Interviewer: The target is a PIN domain-containing protein from Cyanophyceae.

Target sequence: MRYLLDTDHISFLQRRSGTEYLKLLTRINQYPVDEFAFSIISFHEQVIGVHSFINRAKSTTDVVRGYNLLSEVIQGFSNAHILSFDTQAAETFIQLRKQKVRIATMDLRIASIALSKELILLTRNVRDFQQVPKLVIEDWTI

Starting binder: MFRLILKVKKGLKIHKEYKNDPILDKVLDKKYKVRYSKNYEKDMKKLRKEVKKLIPDKDSELYKYILS

A model of the two together, with the target as the first chain:
Amino acid sequence: MRYLLDTDHISFLQRRSGTEYLKLLTRINQYPVDEFAFSIISFHEQVIGVHSFINRAKSTTDVVRGYNLLSEVIQGFSNAHILSFDTQAAETFIQLRKQKVRIATMDLRIASIALSKELILLTRNVRDFQQVPKLVIEDWTI
Amino acid sequence: MFRLILKVKKGLKIHKEYKNDPILDKVLDKKYKVRYSKNYEKDMKKLRKEVKKLIPDKDSELYKYILS
Repeated sequence: MRYLLDTDHISFLQRRSGTEYLKLLTRINQYPVDEFAFSIISFHEQVIGVHSFINRAKSTTDVVRGYNLLSEVIQGFSNAHILSFDTQAAETFIQLRKQKVRIATMDLRIASIALSKELILLTRNVRDFQQVPKLVIEDWTI
Repeated sequence: MFRLILKVKKGLKIHKEYKNDPILDKVLDKKYKVRYSKNYEKDMKKLRKEVKKLIPDKDSELYKYILS
């Protein structure tokens, strides 16, 4: 296991169209499946998006669609290597905050998982994540 | 095994076979956008008609991949 996908890379895999997807697709297929992980943070972010869709629903049809979307999020992460925000990640997060690393809280949680497991983070948000000491970052959409 | 990664292997095969056809790319983009449409049933019905014109065999791997 070497790579942790950020939420943006997961979304491109779900989109299945465009130049960014094709570049990501080609590189992922160079490695065994077990080299890749998702984080619980990315699952949480997609659930938040579906929750917003359900909350805005004004018809029975939209509520049904909303819960189908939730099922799709669950299935997309099924049998995945989903890394938790565990005690090691939490300790890493505390140390990064003490070093005054100032990025969004959810991004810092993803970075803390990657650091605690010595993983390369795949993200488009290179500028923000470059602020995290010792984090190895790559963008596979370019 | 990742279900999303299983789709990645199928995706590579399909995009190589169709040489990144702009029509395939456009239809897949529409499928993704319809996912969150406020008029989901209407927009999905339109998409299925469009896909059927392009790929008459509903049992084909390509038809199933697009609409999955």

Designer: Every structure and effect here comes from comparing computed models, and none is measured.

Interviewer: The first trial makes I5->F and Y65->A in the binder. I5, in helix 1, rests on target V33, while Y65, in helix 4, hydrogen-bonds to target R16 and Y21. What happens?

Designer: Predicted binding is far weaker, with no reliable placement on the target. Alanine cannot replace tyrosine's ring or hydroxyl, and phenylalanine may crowd V33, but either could be responsible. The starting binder remains the template, the best design so far.

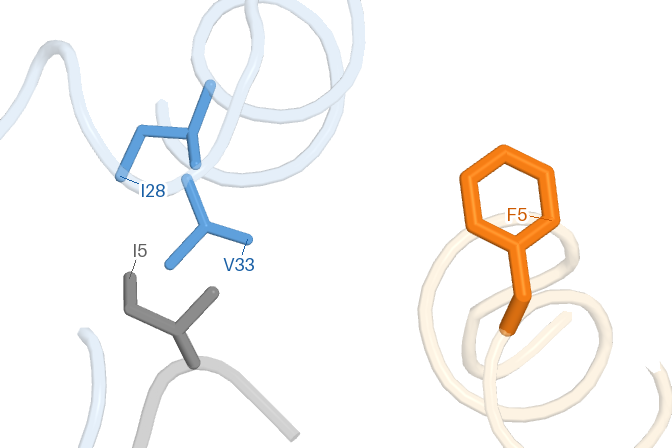
I5->F overlaid on the template near target I28 and V33, with the old side chain gray, the new one orange and target residues blue. Only one of the repeated predictions is pictured each time, with dashes for its possible hydrogen bonds; only those that persist from model to model count as bonds in the text.

Interviewer: How about L12->M with H15->F, both in helix 1? L12 touches target L25 and N29, and H15 touches target Y21 and L22.

Designer: The pair scores far below the template, and its position is uncertain. Methionine is more flexible than leucine and phenylalanine lacks histidine's polar nitrogens, so either might spoil the fit.

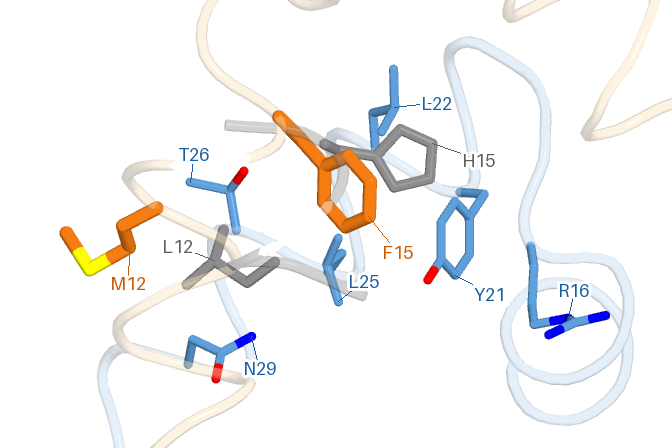
L12->M and H15->F overlaid on the template, near target Y21, L22, L25 and N29.

Interviewer: In helix 2, D29 forms a salt bridge with target R15. R35 forms one with target E72 and also contacts R65 and L69. What do D29->Q and R35->F do?

Designer: They leave predicted binding much weaker, without a dependable pose. Both remove a charge that complements the target, which is a plausible cause.

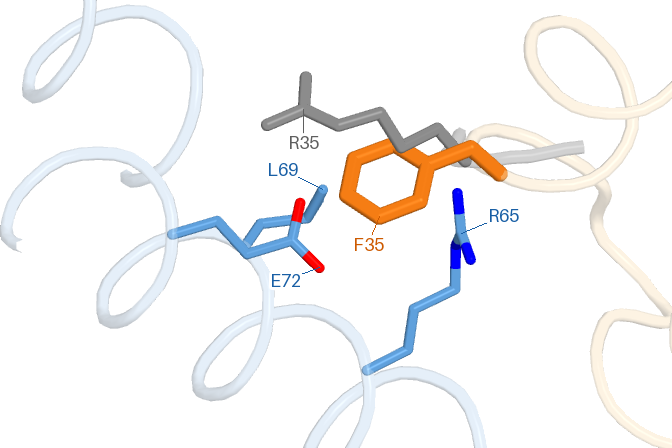
R35->F beside target R65, L69 and E72.

Interviewer: Next come F2->R and E41->W. F2, in the opening loop, lies against target F36, A37 and N79 through H81. E41, in helix 3, only grazes target T61.

Designer: This also scores far below the template, with no settled pose. Arginine's charge may suit that largely nonpolar patch poorly, or tryptophan may be too bulky.

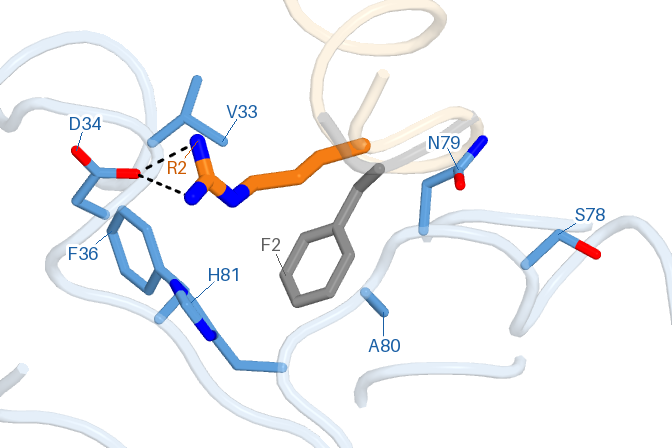
F2->R near target F36, N79, A80 and H81.

Interviewer: And V8->A with L12->Y? V8 sits in helix 1 against target L13, L25 and I28, and L12 lies on target L25 and N29.

Designer: Predicted binding is stronger, and this becomes the template. Y12 keeps leucine's partners and adds target T26, while A8 only brushes the surface. Binder I5 gains target I28 and F36, though binder K7 approaches the like charge of target R16. A small residue beside a larger one may seat the helix better, but I cannot divide the credit.

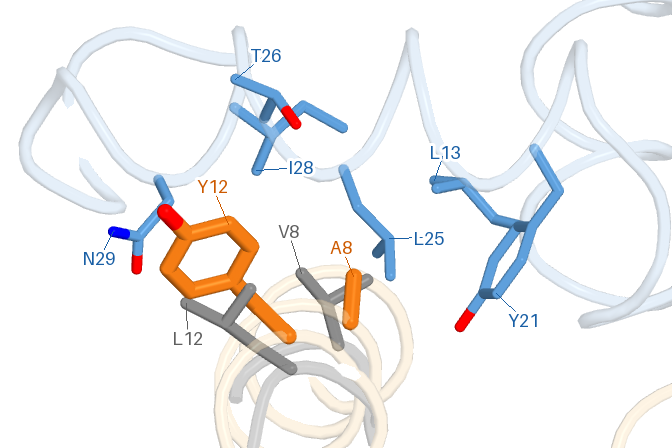
V8->A and L12->Y among target L13, L25, T26, I28 and N29.

Interviewer: F2 now contacts target V33, F36, A37, F38 and A80, and L4, in helix 1, meets target Q14, F38 and G76. What about F2->I with L4->H?

Designer: The result falls far below the template, and the binder has no clear placement. One possibility is that polar histidine is a poor substitute for leucine against target F38.

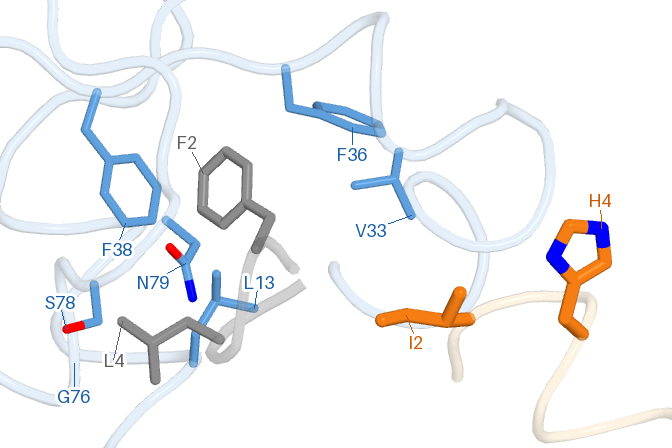
F2->I and L4->H overlaid on the template, near target V33, F36, F38 and G76.

Interviewer: Take Y12->D and Y40->Q. Y12 covers target L25, T26 and N29, and Y40, in helix 3, leans on target R65.

Designer: Predicted binding is far weaker, and the pose unreliable. Two broad rings give way to smaller polar groups, which probably costs packing surface.

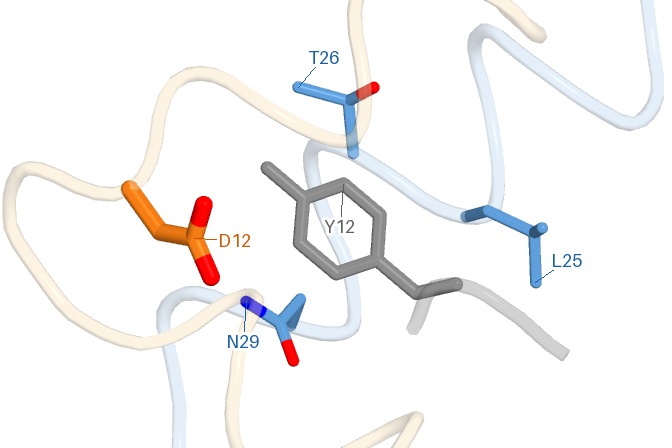
Y12->D overlaid on the template, near target L25, T26 and N29.

Interviewer: What follows from F2->E with Y65->F? F2 lies in the patch around target F38, and Y65 bonds to target R16 and Y21.

Designer: It scores well below the template, with no trustworthy pose. Phenylalanine lacks the hydroxyl that probably bonds to Y21, and glutamate puts a charge among nonpolar residues. Either could matter.

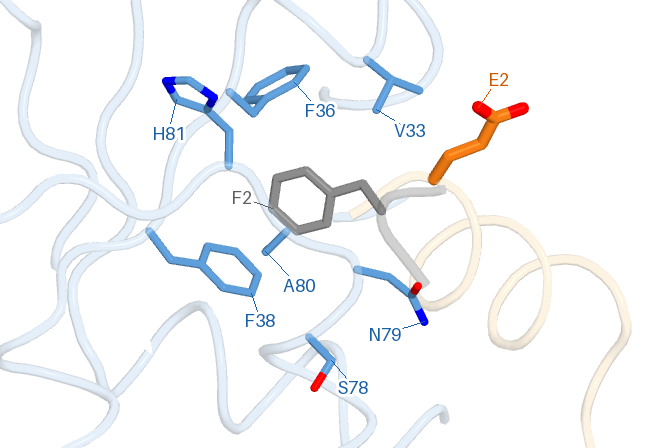
F2->E near target V33, F36, F38 and A80.

Interviewer: Suppose F2->L comes with Y12->A, changing the rings on target F38 and L25 respectively.

Designer: Predicted binding is much weaker, and placement is doubtful. Leucine stays hydrophobic, whereas alanine gives up most of the reach at position 12. I suspect the alanine, but it is not isolated.

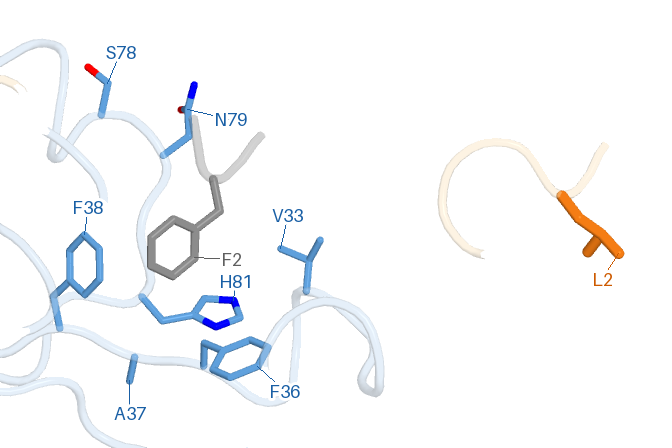
F2->L overlaid on the template, near target V33, F36, A37 and F38.

Interviewer: And F2->N alone, at that same site among target V33, F36, A37, F38 and A80?

Designer: It scores above the template and is carried forward. N2 keeps F38 and A80, and its backbone hydrogen-bonds to the backbone of target N79. A compact, neutral polar residue may let the loop settle there. So the ring is dispensable, and the earlier losses involving this position could stem from the accompanying mutations.

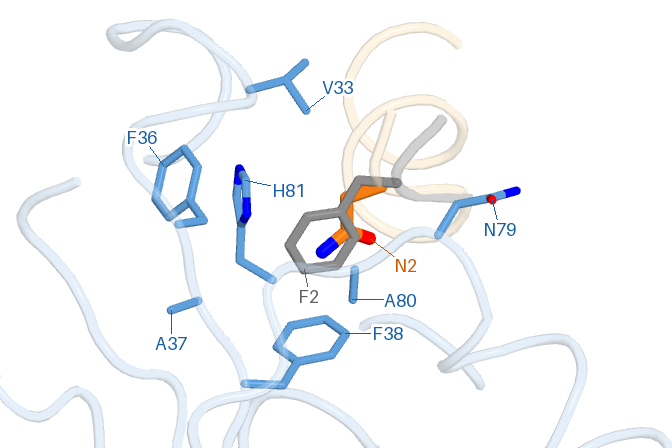
F2->N near target F38, N79 and A80.

Interviewer: Binder H15 now touches just target L22. What does H15->Y do?

Designer: Predicted binding is weaker. Y15 keeps L22, adds target Y21 and bonds to the backbone of target R16. Elsewhere, though, binder N20 loses target L22, binder D29 loses its bond to target S17, and binder I66 loses its bond to R16. The larger ring seems to gain contacts at its neighbors' expense.

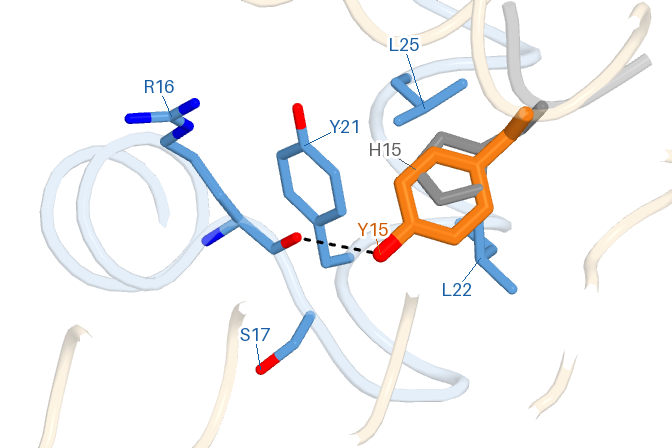
H15->Y near target R16, Y21 and L22.

Interviewer: R3, in helix 1, hydrogen-bonds to target Q75. How does R3->Y fare?

Designer: Far below the template, with no convincing pose. Losing that bond might contribute, but there are no reliable new contacts to judge by.

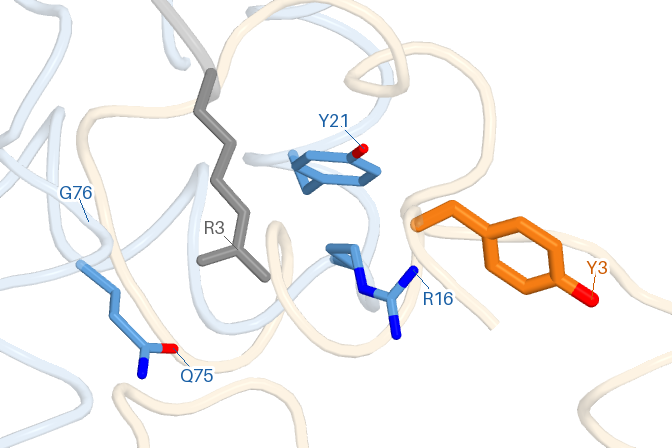
R3->Y overlaid on the template, near target Q75 and G76.

Interviewer: Now R3->Y comes with K31->R. R3 has its bond to target Q75, and K31, in helix 2, sits near the like-charged target R16.

Designer: Together they make predicted binding stronger, giving a new template. Y3 lies along target Q75, G76 and S78, with a backbone-to-backbone bond to S78 that may secure the start of the helix. R31 still faces a positive charge. K31->R is the only difference from the previous trial, yet its contacts do not explain the reversal.

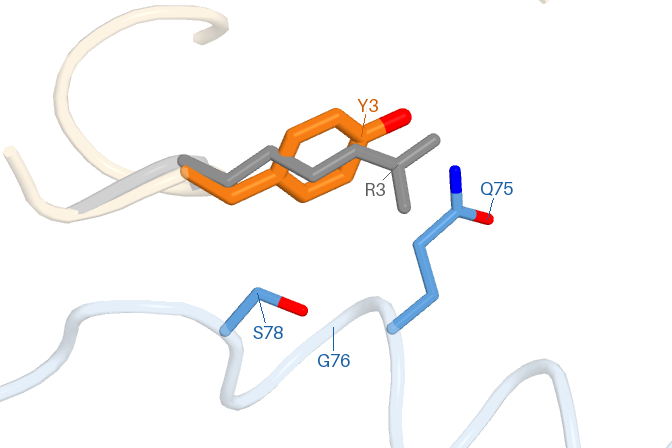
R3->Y beside target Q75, G76 and S78.

Interviewer: What about Y12->M with D25->S? Y12 spans target L25, T26 and N29. D25, in helix 2, touches target S17 and bonds to the backbone of target G18.

Designer: That scores far below the template. M12 retains L25 and N29 but misses T26. S25 keeps the G18 bond but loses S17, and binder Y3 no longer packs against target S78. Thinner coverage at several sites probably adds up.

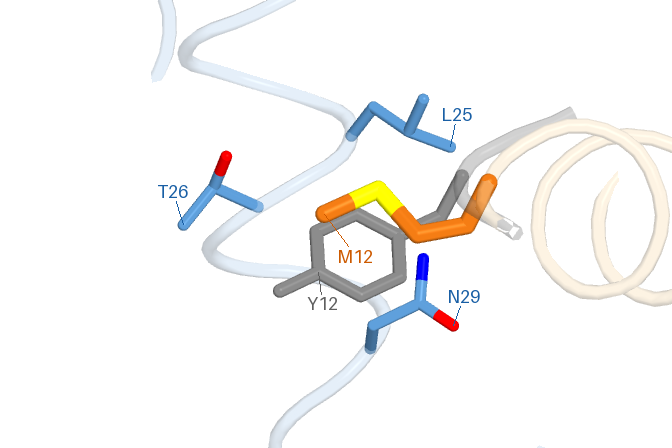
Y12->M near target L25, T26 and N29.

Interviewer: Consider Y12->A with K38->F. Y12 has those same three partners, and K38, in a loop, scarcely reaches target D62.

Designer: Predicted binding is far weaker, with the pose unresolved. Both trials containing A12 lose heavily, which suggests that position needs bulk, although F38 in the binder could also contribute.

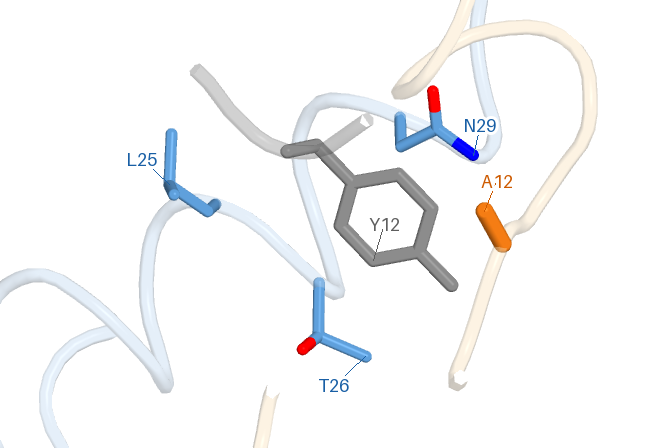
Y12->A overlaid on the template, near target L25, T26 and N29.

Interviewer: And K9->E with Y12->E? K9, in helix 1, bonds to the backbone of target I28 and Y31 and rests on target V33, while Y12 covers target L25, T26 and N29.

Designer: They score far below the template. E9 loses both bonds, probably because glutamate cannot donate to backbone carbonyls as lysine can. E12 bonds to N29 but loses T26. Binder N2 trades its bond to target N79 for bonds to G76 and S78, and binder A8 gains one to N29, while binder Y3 and I5 lose some packing. The new bonds apparently do not compensate.

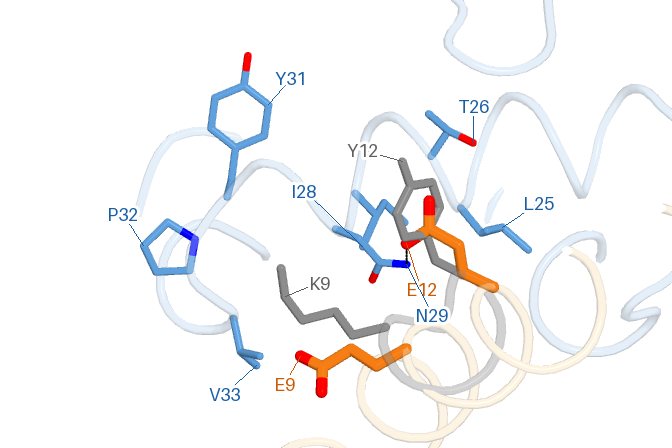
K9->E and Y12->E near target L25, T26, I28, N29, Y31 and V33.

Interviewer: Which design is best overall?

Designer: The template carrying F2->N, R3->Y, V8->A, L12->Y and K31->R. Its predicted binding is far stronger than the starting binder's, and its modelled interface is confident.

Final binder: MNYLILKAKKGYKIHKEYKNDPILDKVLDKRYKVRYSKNYEKDMKKLRKEVKKLIPDKDSELYKYILS

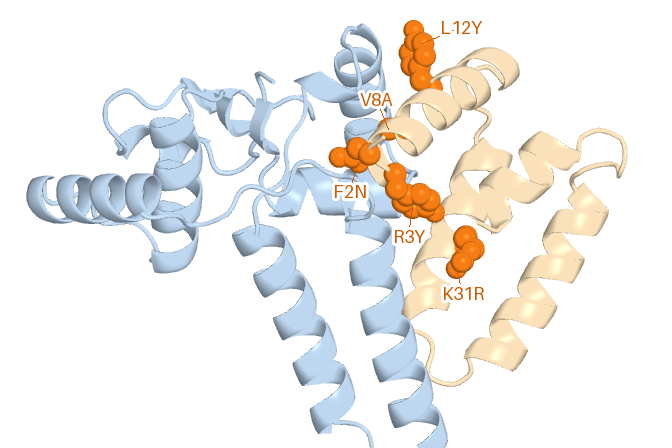
The final complex, with the target pale blue, the binder pale orange and the changed side chains as orange spheres.

Interviewer: What does this target want from a binder?

Designer: The predictions favor nonpolar L4 and I5 against target F38, I28 and V33, and a small residue at 8 paired with tyrosine at 12 over target L25, T26 and N29. They favor asparagine at 2 beside target N79, histidine over tyrosine at 15, and tyrosine at 3 only alongside R31.

The best model also keeps K9 as a donor to the target backbone, D25 by target S17 and G18, and salt bridges from D29 to target R15 and R35 to target E72. Y40 rests on target R65, and Y65 engages target R16 and Y21.

The predictions argue against shrinking or charging position 12, reversing the charge at 9, neutralizing the salt bridges or removing Y65's hydroxyl. Those mutations all come in pairs, so each warning is tentative.